Mutations in a nanobody against a BACON domain-containing protein

The target was a BACON domain-containing protein from Phocaeicola.

Target sequence, possibly a single domain: MDVSSSASWSGSASGFSRSGTTVTVAANGSTSSRNCTYTASYGGKSGHVTIHQDGKPADVITYGYIFTLGAVSGDDVVSTGGTVTYSVTSQKITYTNGSETSRSNIGWSASANVSWISAGTNSATVSENPTTSDRSGTITLTQNESGRKLSITVYQDRKVSVDIN

Starting nanobody, numbered sequentially along the chain: QVQLVESGGGLVQAGGSLRLSCAASGFTVSGATAAWYRQAPGKEREWVAAIIGKSDKLRYADSVKGRFTISRDNAKNTVYLQMNSLKPEDTAVYYCNVEYFDSRGSYENYWGQGTQVTVSA

Predicted structure:
Amino acid sequence: MDVSSSASWSGSASGFSRSGTTVTVAANGSTSSRNCTYTASYGGKSGHVTIHQDGKPADVITYGYIFTLGAVSGDDVVSTGGTVTYSVTSQKITYTNGSETSRSNIGWSASANVSWISAGTNSATVSENPTTSDRSGTITLTQNESGRKLSITVYQDRKVSVDIN
Amino acid sequence: QVQLVESGGGLVQAGGSLRLSCAASGFTVSGATAAWYRQAPGKEREWVAAIIGKSDKLRYADSVKGRFTISRDNAKNTVYLQMNSLKPEDTAVYYCNVEYFDSRGSYENYWGQGTQVTVSA
């Protein structure tokens, strides 16, 4: 005698559907696992079976970064000083399961390797060159989150003496 | 692909001369700003000379003024550094640097791998 077909079955849970000895399991839209326990009763005896279904995989979130310079102007500076201007694109791309789902602007910082350049995020101030020597300095832009760097070289003319008789 | 290849380094006695070359490929040096830098062991990389983009203005660090000459040959797509009256203090790895806007409107900064110059007393 097939006891499972003659038994009285009980039990239910969301996503599990029983017809006779067959259970149909719907896709689980939740990341949480779920169970359904079916209890069989026959002749005053009982048994159970528990069907386990995993949750769906969690989304995989990864990031990409864009850090580029556009226009740079004023980086060839007369001896009296000037302003260097630069346009920056600094973005973080969010990928969900490998596909881009968003991008946002993120911060960066600026520094210079010489005291005569005061670097800001979109412009730098270049002080007068009081010397008779041409000089060079470097502005470094750093994307804060990724640590990626961009650089701009600034060249400044020497002070030219005019000999007036 | 962009590539800068330096050559012409070597061992030379003090008072001697060397000519460094920086051959560019993947872009044209015409209108770009080109420079030479150098780095001695245990020291920071320092600027040596530059030829400014479209103006062709020449710039020199004070330590090399009158001894070194930067030039550019647009037909050969090459930047040069003529080094005369060399001193032991000029011993360093010399790097070519080029800055330019690429065809996509992005400001680019490229470096070569360097060439060793050693000046013996």
């Amino acid at each position: 005698m097939d006891v499972s077909s003659s038994a009285s079955w009980s039990g239910s849970a969301s996503g599990f559907s029983r017809s006779g000895t067959t259970v149909t399991v719907a896709a689980n839209g939740s990341t949480s696992s779920r169970n359904c326990t079916y209890t069989a009763s026959y002749g005053g005896k009982s048994g159970h079976v528990t069907i386990h279904q995993d949750g769906k995989p969690a989304d995989v979130i990864t990031y990409g970064y864009i850090f580029t310079l556009g226009a740079v102007s004023g980086d060839d500076v007369v001896s009296t000083g000037g302003t260097v201007t630069y346009s920056v694109t600094s973005q973080k791309i969010t990928y969900t399961n490998g596909s881009e789902t968003s991008r946002s602007n993120i911060g960066w910082s600026a520094s210079a390797n010489v005291s005569w350049i005061s670097a800001g995020t979109n412009s730098a101030t270049v002080s007068e060159n009081p010397t008779t020597s041409d000089r060079s300095g470097t502005i470094t832009l750093t994307q804060n989150e990724s640590g990626r760097k961009l650089s701009i070289t600034v060249y400044q003319d020497r002070k030219v003496s005019v000999d007036i008789n | 692909q962009v590539q800068l290849v330096e050559s012409g380094g070597g061992l030379v006695q003090a008072g001697g001369s060397l000519r460094l070359s920086c051959a560019a490929s993947g872009f044209t040096v015409s209108g770009a700003t080109a420079a030479w830098y150098r780095q001695a062991p245990g020291k920071e990389r320092e600027w040596v000379a530059a030829i400014i983009g479209k103006s062709d203005k020449l710039r020199y660090a004070d330590s090399v003024k009158g001894r070194f000459t930067i030039s550019r040959d647009n037909a050969k797509n090459t930047v040069y550094l003529q080094m005369n009256s060399l001193k032991p203090e000029d011993t360093a790895v010399y790097y070519c640097n080029v800055e330019y806007f690429d065809s996509r409107g992005s400001y680019e900064n490229y470096w070569g791998q360097g060439t060793q110059v050693t000046v013996s007393a």

All structures and effects on binding described here were computed, not measured, and are best read as plausible estimates.

1. S55E, in CDR2 of the nanobody, came out behind the starting design in the prediction. S55 had only grazed target D76, and the variant could not be placed reliably on the target. A second carboxylate near that aspartate may have been repelled. The starting design remained the template.

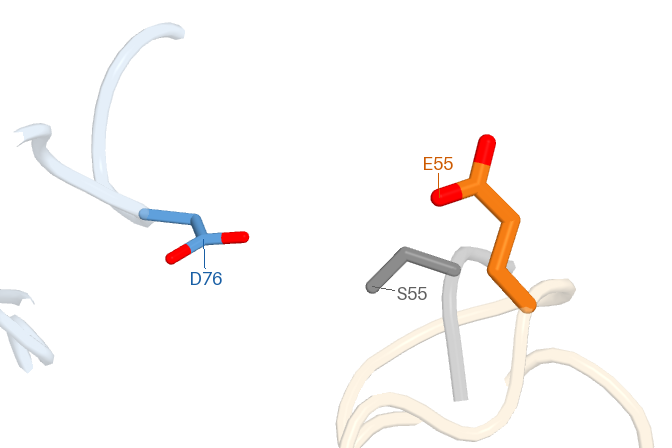
S55E beside target D76, with the old side chain in gray, the new one in orange and the target in blue. In every panel, a dashed line is a polar contact in that particular model; the discussion ignores those that don't recur across predictions.

2. I52N, also in CDR2, lowered predicted affinity and was dropped. I52 had rested against target D76 and Y155, whereas the asparagine variant had no dependable binding geometry. The polar amide may have been a poor substitute against the tyrosine ring, though there were no new contacts to confirm this.

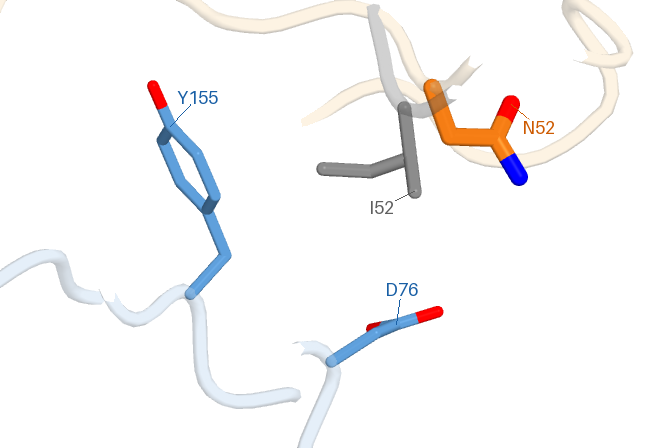
I52N laid onto the template's pose, with target D76 and Y155.

3. Y107L, in CDR3, was predicted to bind worse. Y107 had lain against target L69 and V72 and made a backbone-to-backbone hydrogen bond with L69. With leucine, no convincing complex emerged, suggesting that a smaller, purely aliphatic side chain could not stand in for tyrosine. The template was unchanged.

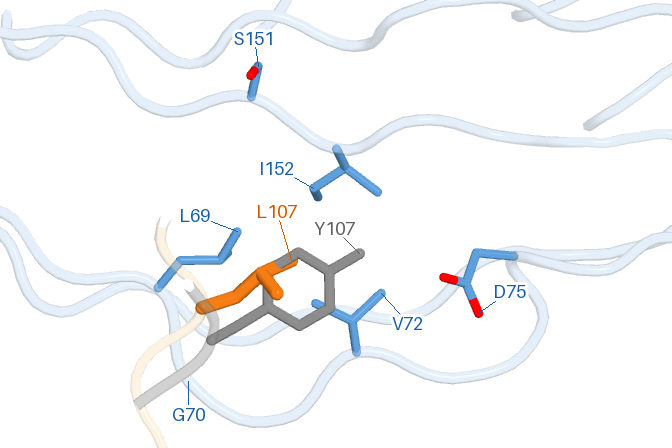
Y107L among target L69, G70, V72, D75, S151 and I152.

4. D56G, in CDR2, came out ahead in the prediction. Neither residue made lasting contact with the target, so the contacts did not explain the gain. Removing a negative charge may have suited the acidic surface facing this loop, or glycine may have eased the loop's conformation. This variant became the template.

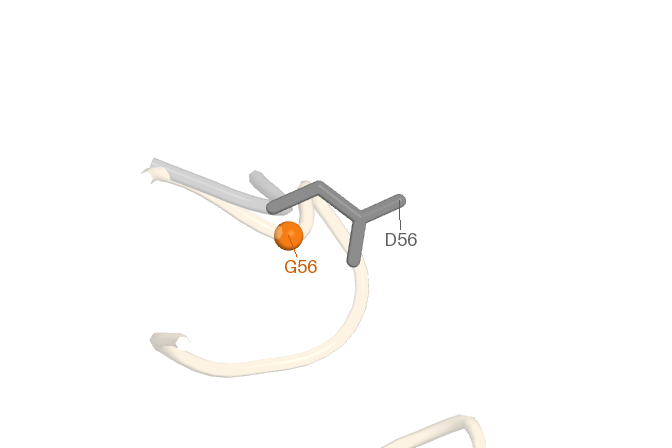
D56G, with no target residue near enough to be drawn.

5. G105Q, in CDR3, caused a large fall in predicted affinity and was not kept. G105 had only brushed target L69 and G70, and the variant's position on the target was uncertain. Such light contacts hardly accounted for the loss, which may instead have reflected a change in the loop's shape.

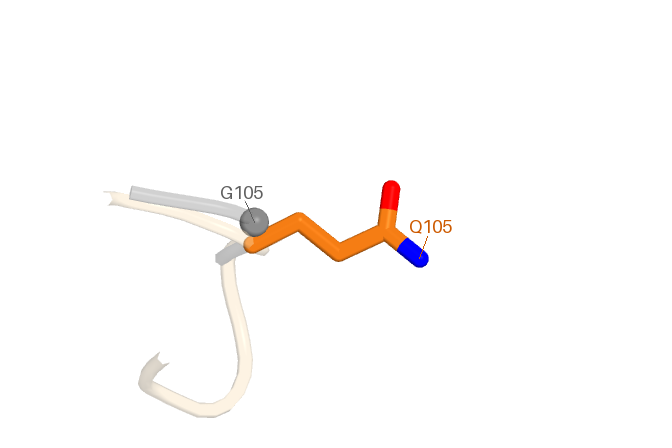
G105Q laid onto the template's pose, with no target residue close enough to show.

6. G105F was far inferior to the template by the score. Again, glycine's glancing contact with target L69 and G70 gave way to a complex that could not be modelled with confidence. Since a polar and an aromatic replacement fared alike, this version of CDR3 may have depended on glycine's small size or flexibility. G105 was retained.

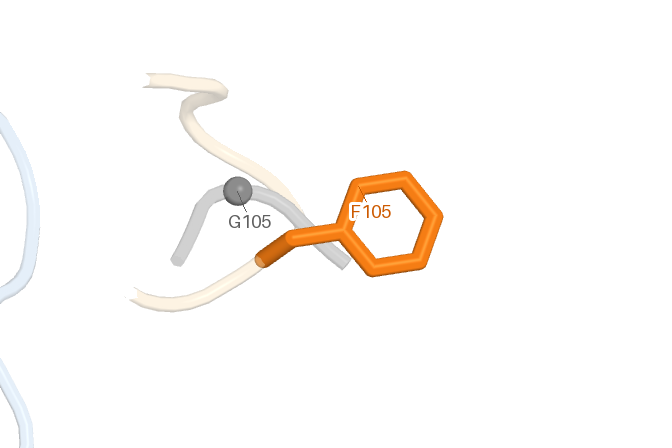
G105F, with no target residue within drawing distance.

7. N97H/F101R, both in CDR3, greatly improved the modelled interface. F101 had lain against target G70, A71 and V72; R101 instead hydrogen-bonded to the V72 backbone and formed a salt bridge with target D75. N97 had grazed target T153, and H97 grazed both T153 and Y155. Elsewhere, binder Y37 gained a hydrogen bond to target Y155, binder S106 settled against target G70, and binder Y107 paired its backbone with that of G70, while binder E99 lost its hydrogen bonds and packing with target T153. The new charge pair was a plausible source of the gain, but neither mutation was tested alone. Both entered the template.

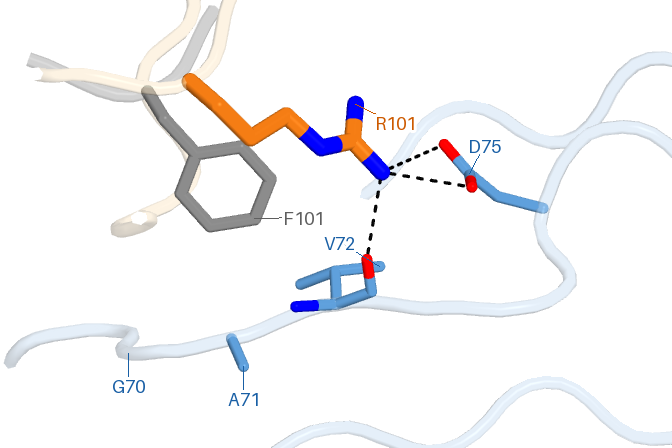
F101R with target G70, A71, V72 and D75.

8. G105Y came out behind the new template in the prediction and was set aside. Like glycine, tyrosine only skimmed target G70 and A71. Farther away, binder R59 traded its salt bridge with target D134 for one with D76, lay against target Y155 and D157, and no longer sat near target R158. Binder Y37 lost a hydrogen bond to target S136. The bulky ring may have shifted the interface without adding useful contact of its own.

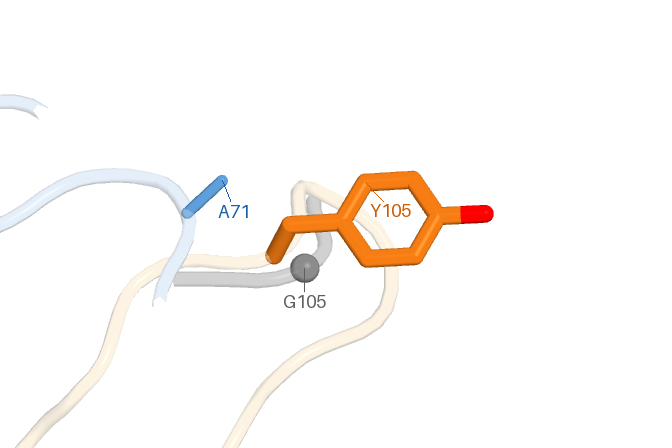
G105Y beside target A71.

9. I52S left predicted affinity about the same. Serine replaced isoleucine's packing against target D76 and Y155 with a hydrogen bond to D76. Binder A35 and R59 came to rest on Y155, R59 switched a salt bridge from target D134 to D76, and binder K57 lost its own bridge to D76. These exchanges seemed to cancel out, with the small hydroxyl perhaps fitting where asparagine had not on the starting design. The template kept I52.

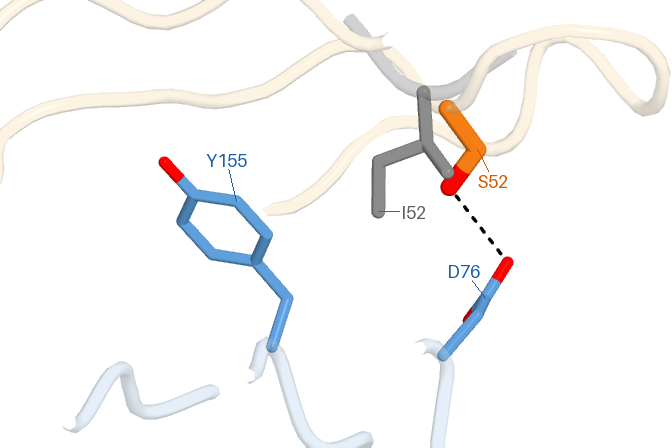
I52S with target D76 and Y155.

10. T33Y, in CDR1, was predicted to bind far worse and was discarded. T33 had sat against target Y155, and the variant found no reliable placement. Binder W47, A50 and I52 also surrounded that tyrosine, so there was probably too little room for another large ring.

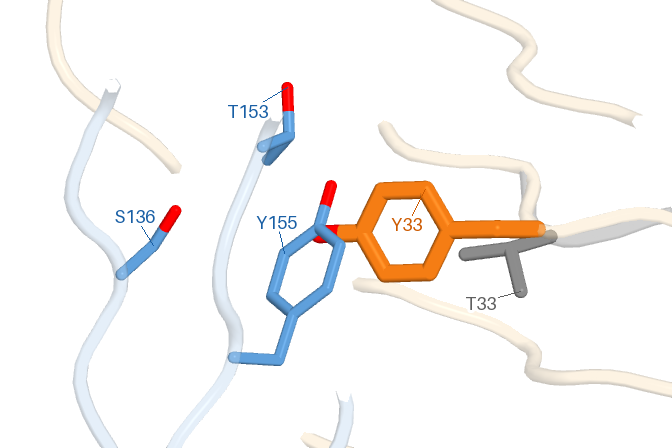
T33Y laid onto the template's pose, with target S136, T153 and Y155.

11. R59K, in CDR2, was about level with the template by the score. R59 had leaned on target D134 and formed salt bridges with D134 and D157, close to the like charge of target R158. Lysine bridged to target D76 and D157 and lay against D134 and Y155. Either long, basic side chain apparently suited this acidic patch, and R59 stayed.

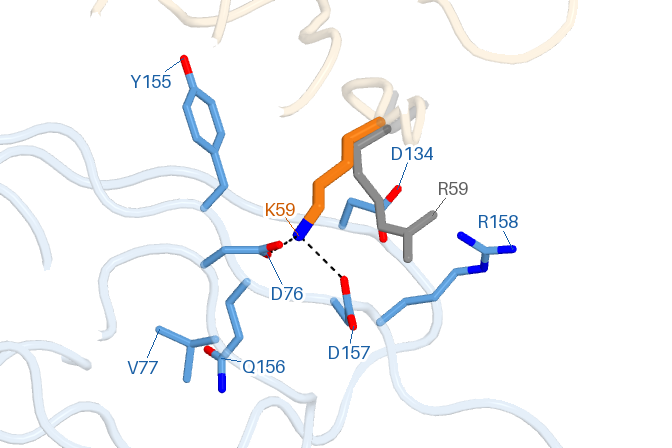
R59K among target residues including D76, D134, Y155, D157 and R158.

12. Y107L, now on the template carrying D56G/N97H/F101R, made the modelled interface deteriorate sharply. Leucine preserved the packing against target L69, V72 and I152, but lost tyrosine's hydrogen bonds to the backbones of target G70 and T153. Binder E99 regained its hold on T153, while binder Y37 lost its bonds to target S136 and Y155. Hydrophobic contact alone seemed insufficient: tyrosine's reach and hydroxyl probably helped seat the loop. The mutation was again dropped.

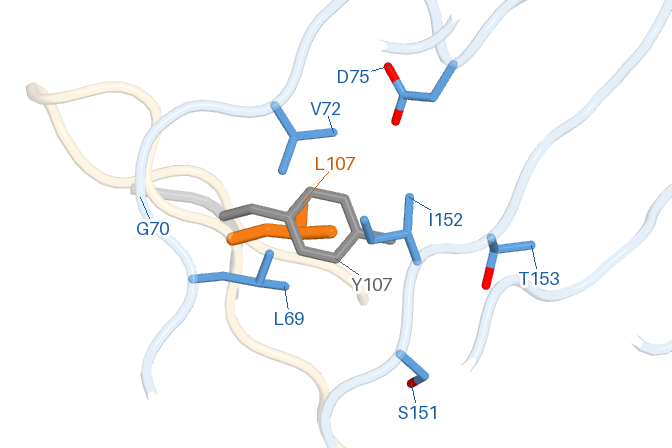
Y107L with target residues including L69, G70, V72, I152 and T153.

13. With R59Q, predicted affinity fell steeply. Arginine had bridged to target D134 and D157, and the glutamine variant yielded no trustworthy arrangement. Beside the result for lysine, this suggested that a neutral amide gave up the charge pairing while offering too little nonpolar surface to compensate. The template stood.

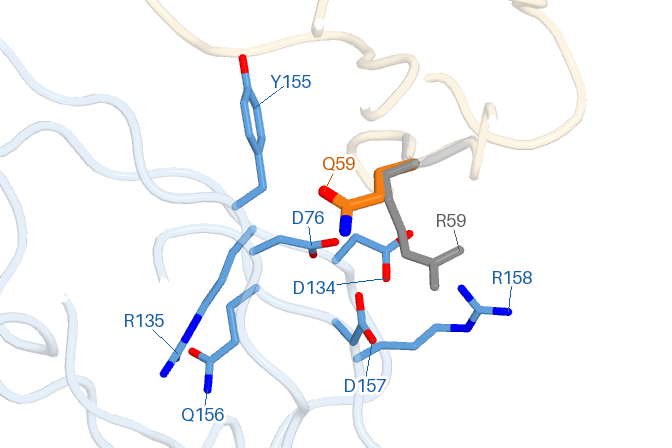
R59Q laid onto the template's pose, near target D76, D134, Y155, D157 and R158.

14. N109P, in CDR3, came out far behind in the prediction and was not adopted. N109 had hydrogen-bonded to both the backbone and side chain of target S151, which proline scarcely reached. Binder Y37 also lost its bonds to target S136 and Y155, although binder E99 gained one to target T153. Proline lacks both a polar side chain and a backbone NH, and its rigid ring may also have distorted the loop.

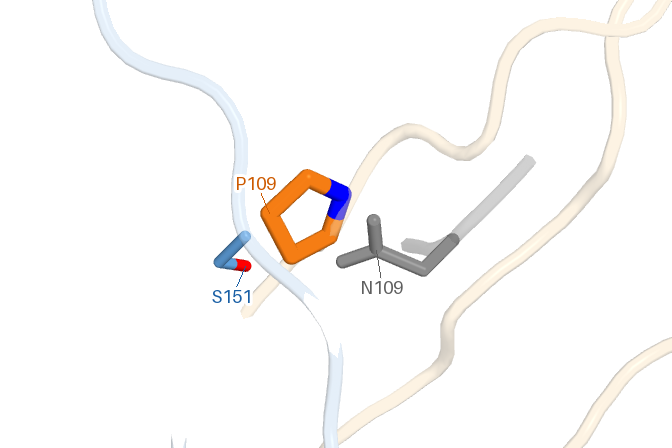
N109P beside target S151.

15. R59Y/S106L, spanning CDR2 and CDR3, was markedly inferior by the score. In the template, R59 had paired with target D134 and D157, and S106 had rested on target G70; the variant had no well-defined binding mode. Losing those salt bridges was a plausible cause, but the effects of the two mutations could not be separated. Neither was carried forward.

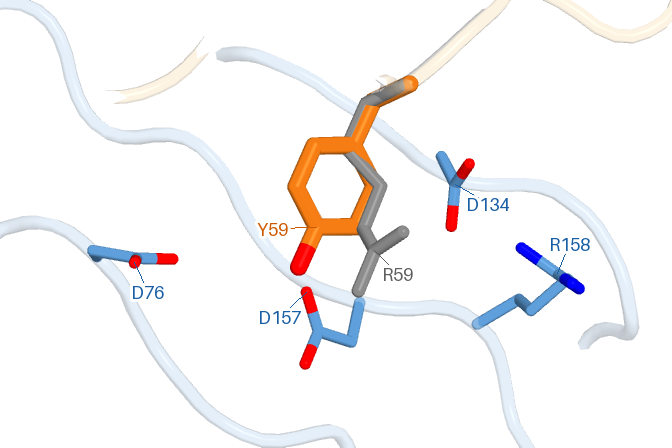
R59Y laid onto the template's pose, with target D76, D134, D157 and R158.

16. E99Q, in CDR3, raised predicted affinity. E99 had held a negative charge close to target D75. Glutamine, similar in shape but neutral and able to donate hydrogen bonds, bonded to D75 and to the backbone of target T153. The gain most likely came from turning a repulsion into an attraction, and this variant became the template.

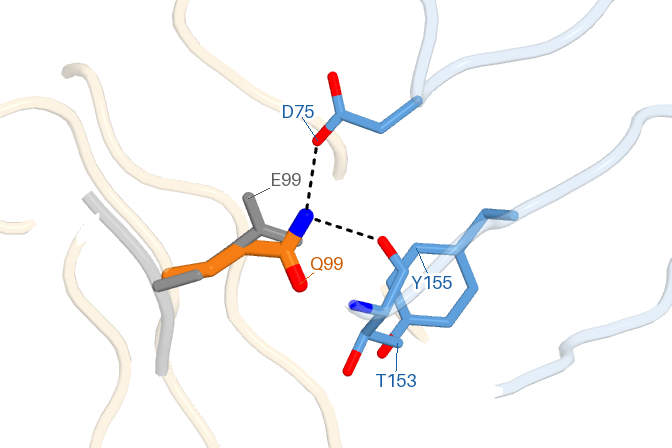
E99Q with target D75, T153 and Y155.

17. R59L/G105D was predicted to bind about as well as the template and was not taken up. Leucine gave up arginine's salt bridges to target D134 and D157, but avoided the like charge of target R158 and lay against D134 and Y155. D105, like glycine, only brushed target G70 and A71. Nonpolar packing may have substituted for charge at binder position 59, and glycine was apparently not indispensable at 105, although opposing effects could have masked each other.

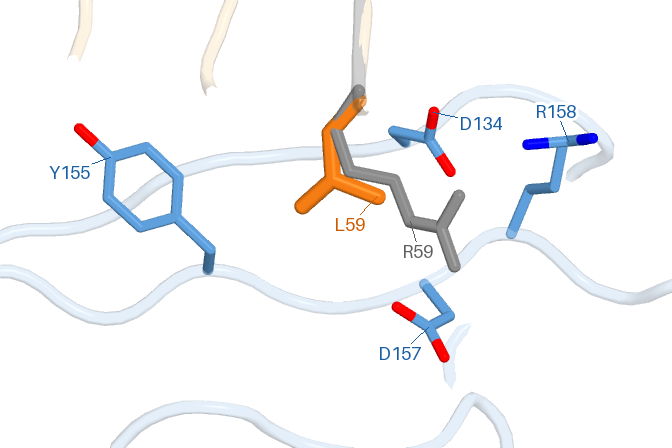
R59L with target D134, Y155, D157 and R158.

18. S106K, in CDR3, made no clear difference to predicted affinity. Serine had rested on target G70, and lysine extended that contact to target L69. Its charge found no partner, and the added packing seemed to bring little. The template kept S106.

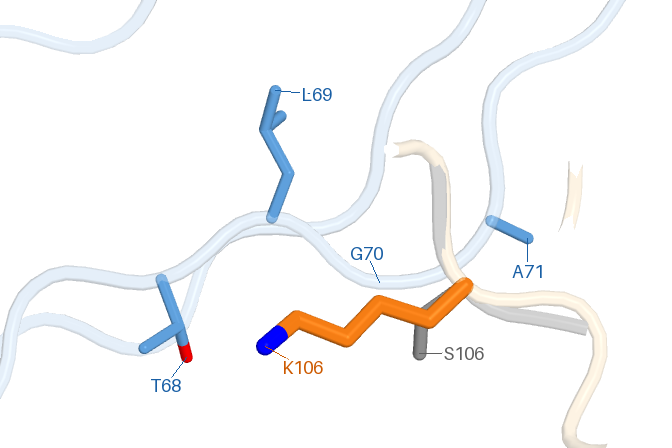
S106K beside target T68, L69, G70 and A71.

The best design overall was variant 16, carrying D56G/N97H/E99Q/F101R. It was predicted to bind far better than the starting nanobody, and its interface was modelled with confidence.

Final sequence: QVQLVESGGGLVQAGGSLRLSCAASGFTVSGATAAWYRQAPGKEREWVAAIIGKSGKLRYADSVKGRFTISRDNAKNTVYLQMNSLKPEDTAVYYCHVQYRDSRGSYENYWGQGTQVTVSA

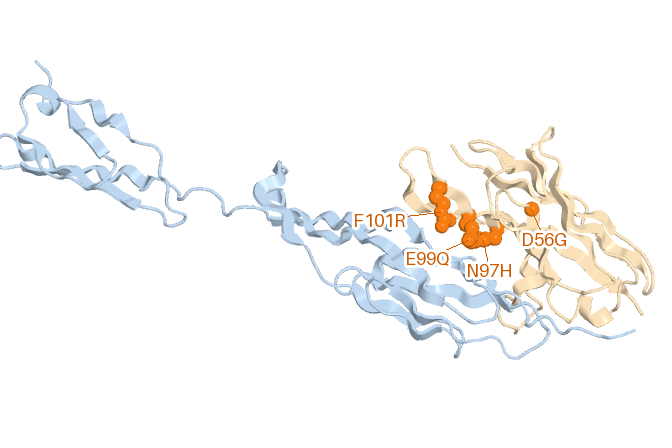
The whole final complex, with the target in pale blue, the binder in pale orange and the side chains that differ from the start as orange spheres.

The predictions favored a binder that complemented the target's aspartates and hydrogen-bonded to its exposed strand backbone. Facing target D75, that meant a neutral hydrogen-bond donor at binder position 99 and arginine at 101, the latter tested only together with H97. CDR3 also did best with tyrosine at 107, combining backbone hydrogen bonds with packing against target L69, V72 and I152, and with asparagine at 109 beside target S151. In CDR2, K57 and R59 met the acidic patch of target D76, D134 and D157, and glycine was preferred to aspartate at 56. Binder position 59 accepted lysine, or leucine alongside G105D, so either positive charge or aliphatic packing appeared to serve. Target Y155 was enclosed by binder T33, W47, A50 and I52 and hydrogen-bonded by framework Y37. Serine at binder position 52 and lysine at 106 were tolerated without benefit.

The predictions disfavored acidic side chains at binder positions 55 and 99, a large ring at 33, amides at 52 and 59, leucine at 107 and proline at 109. Glycine remained the safest choice at 105, where glutamine and both aromatic replacements lowered predicted affinity.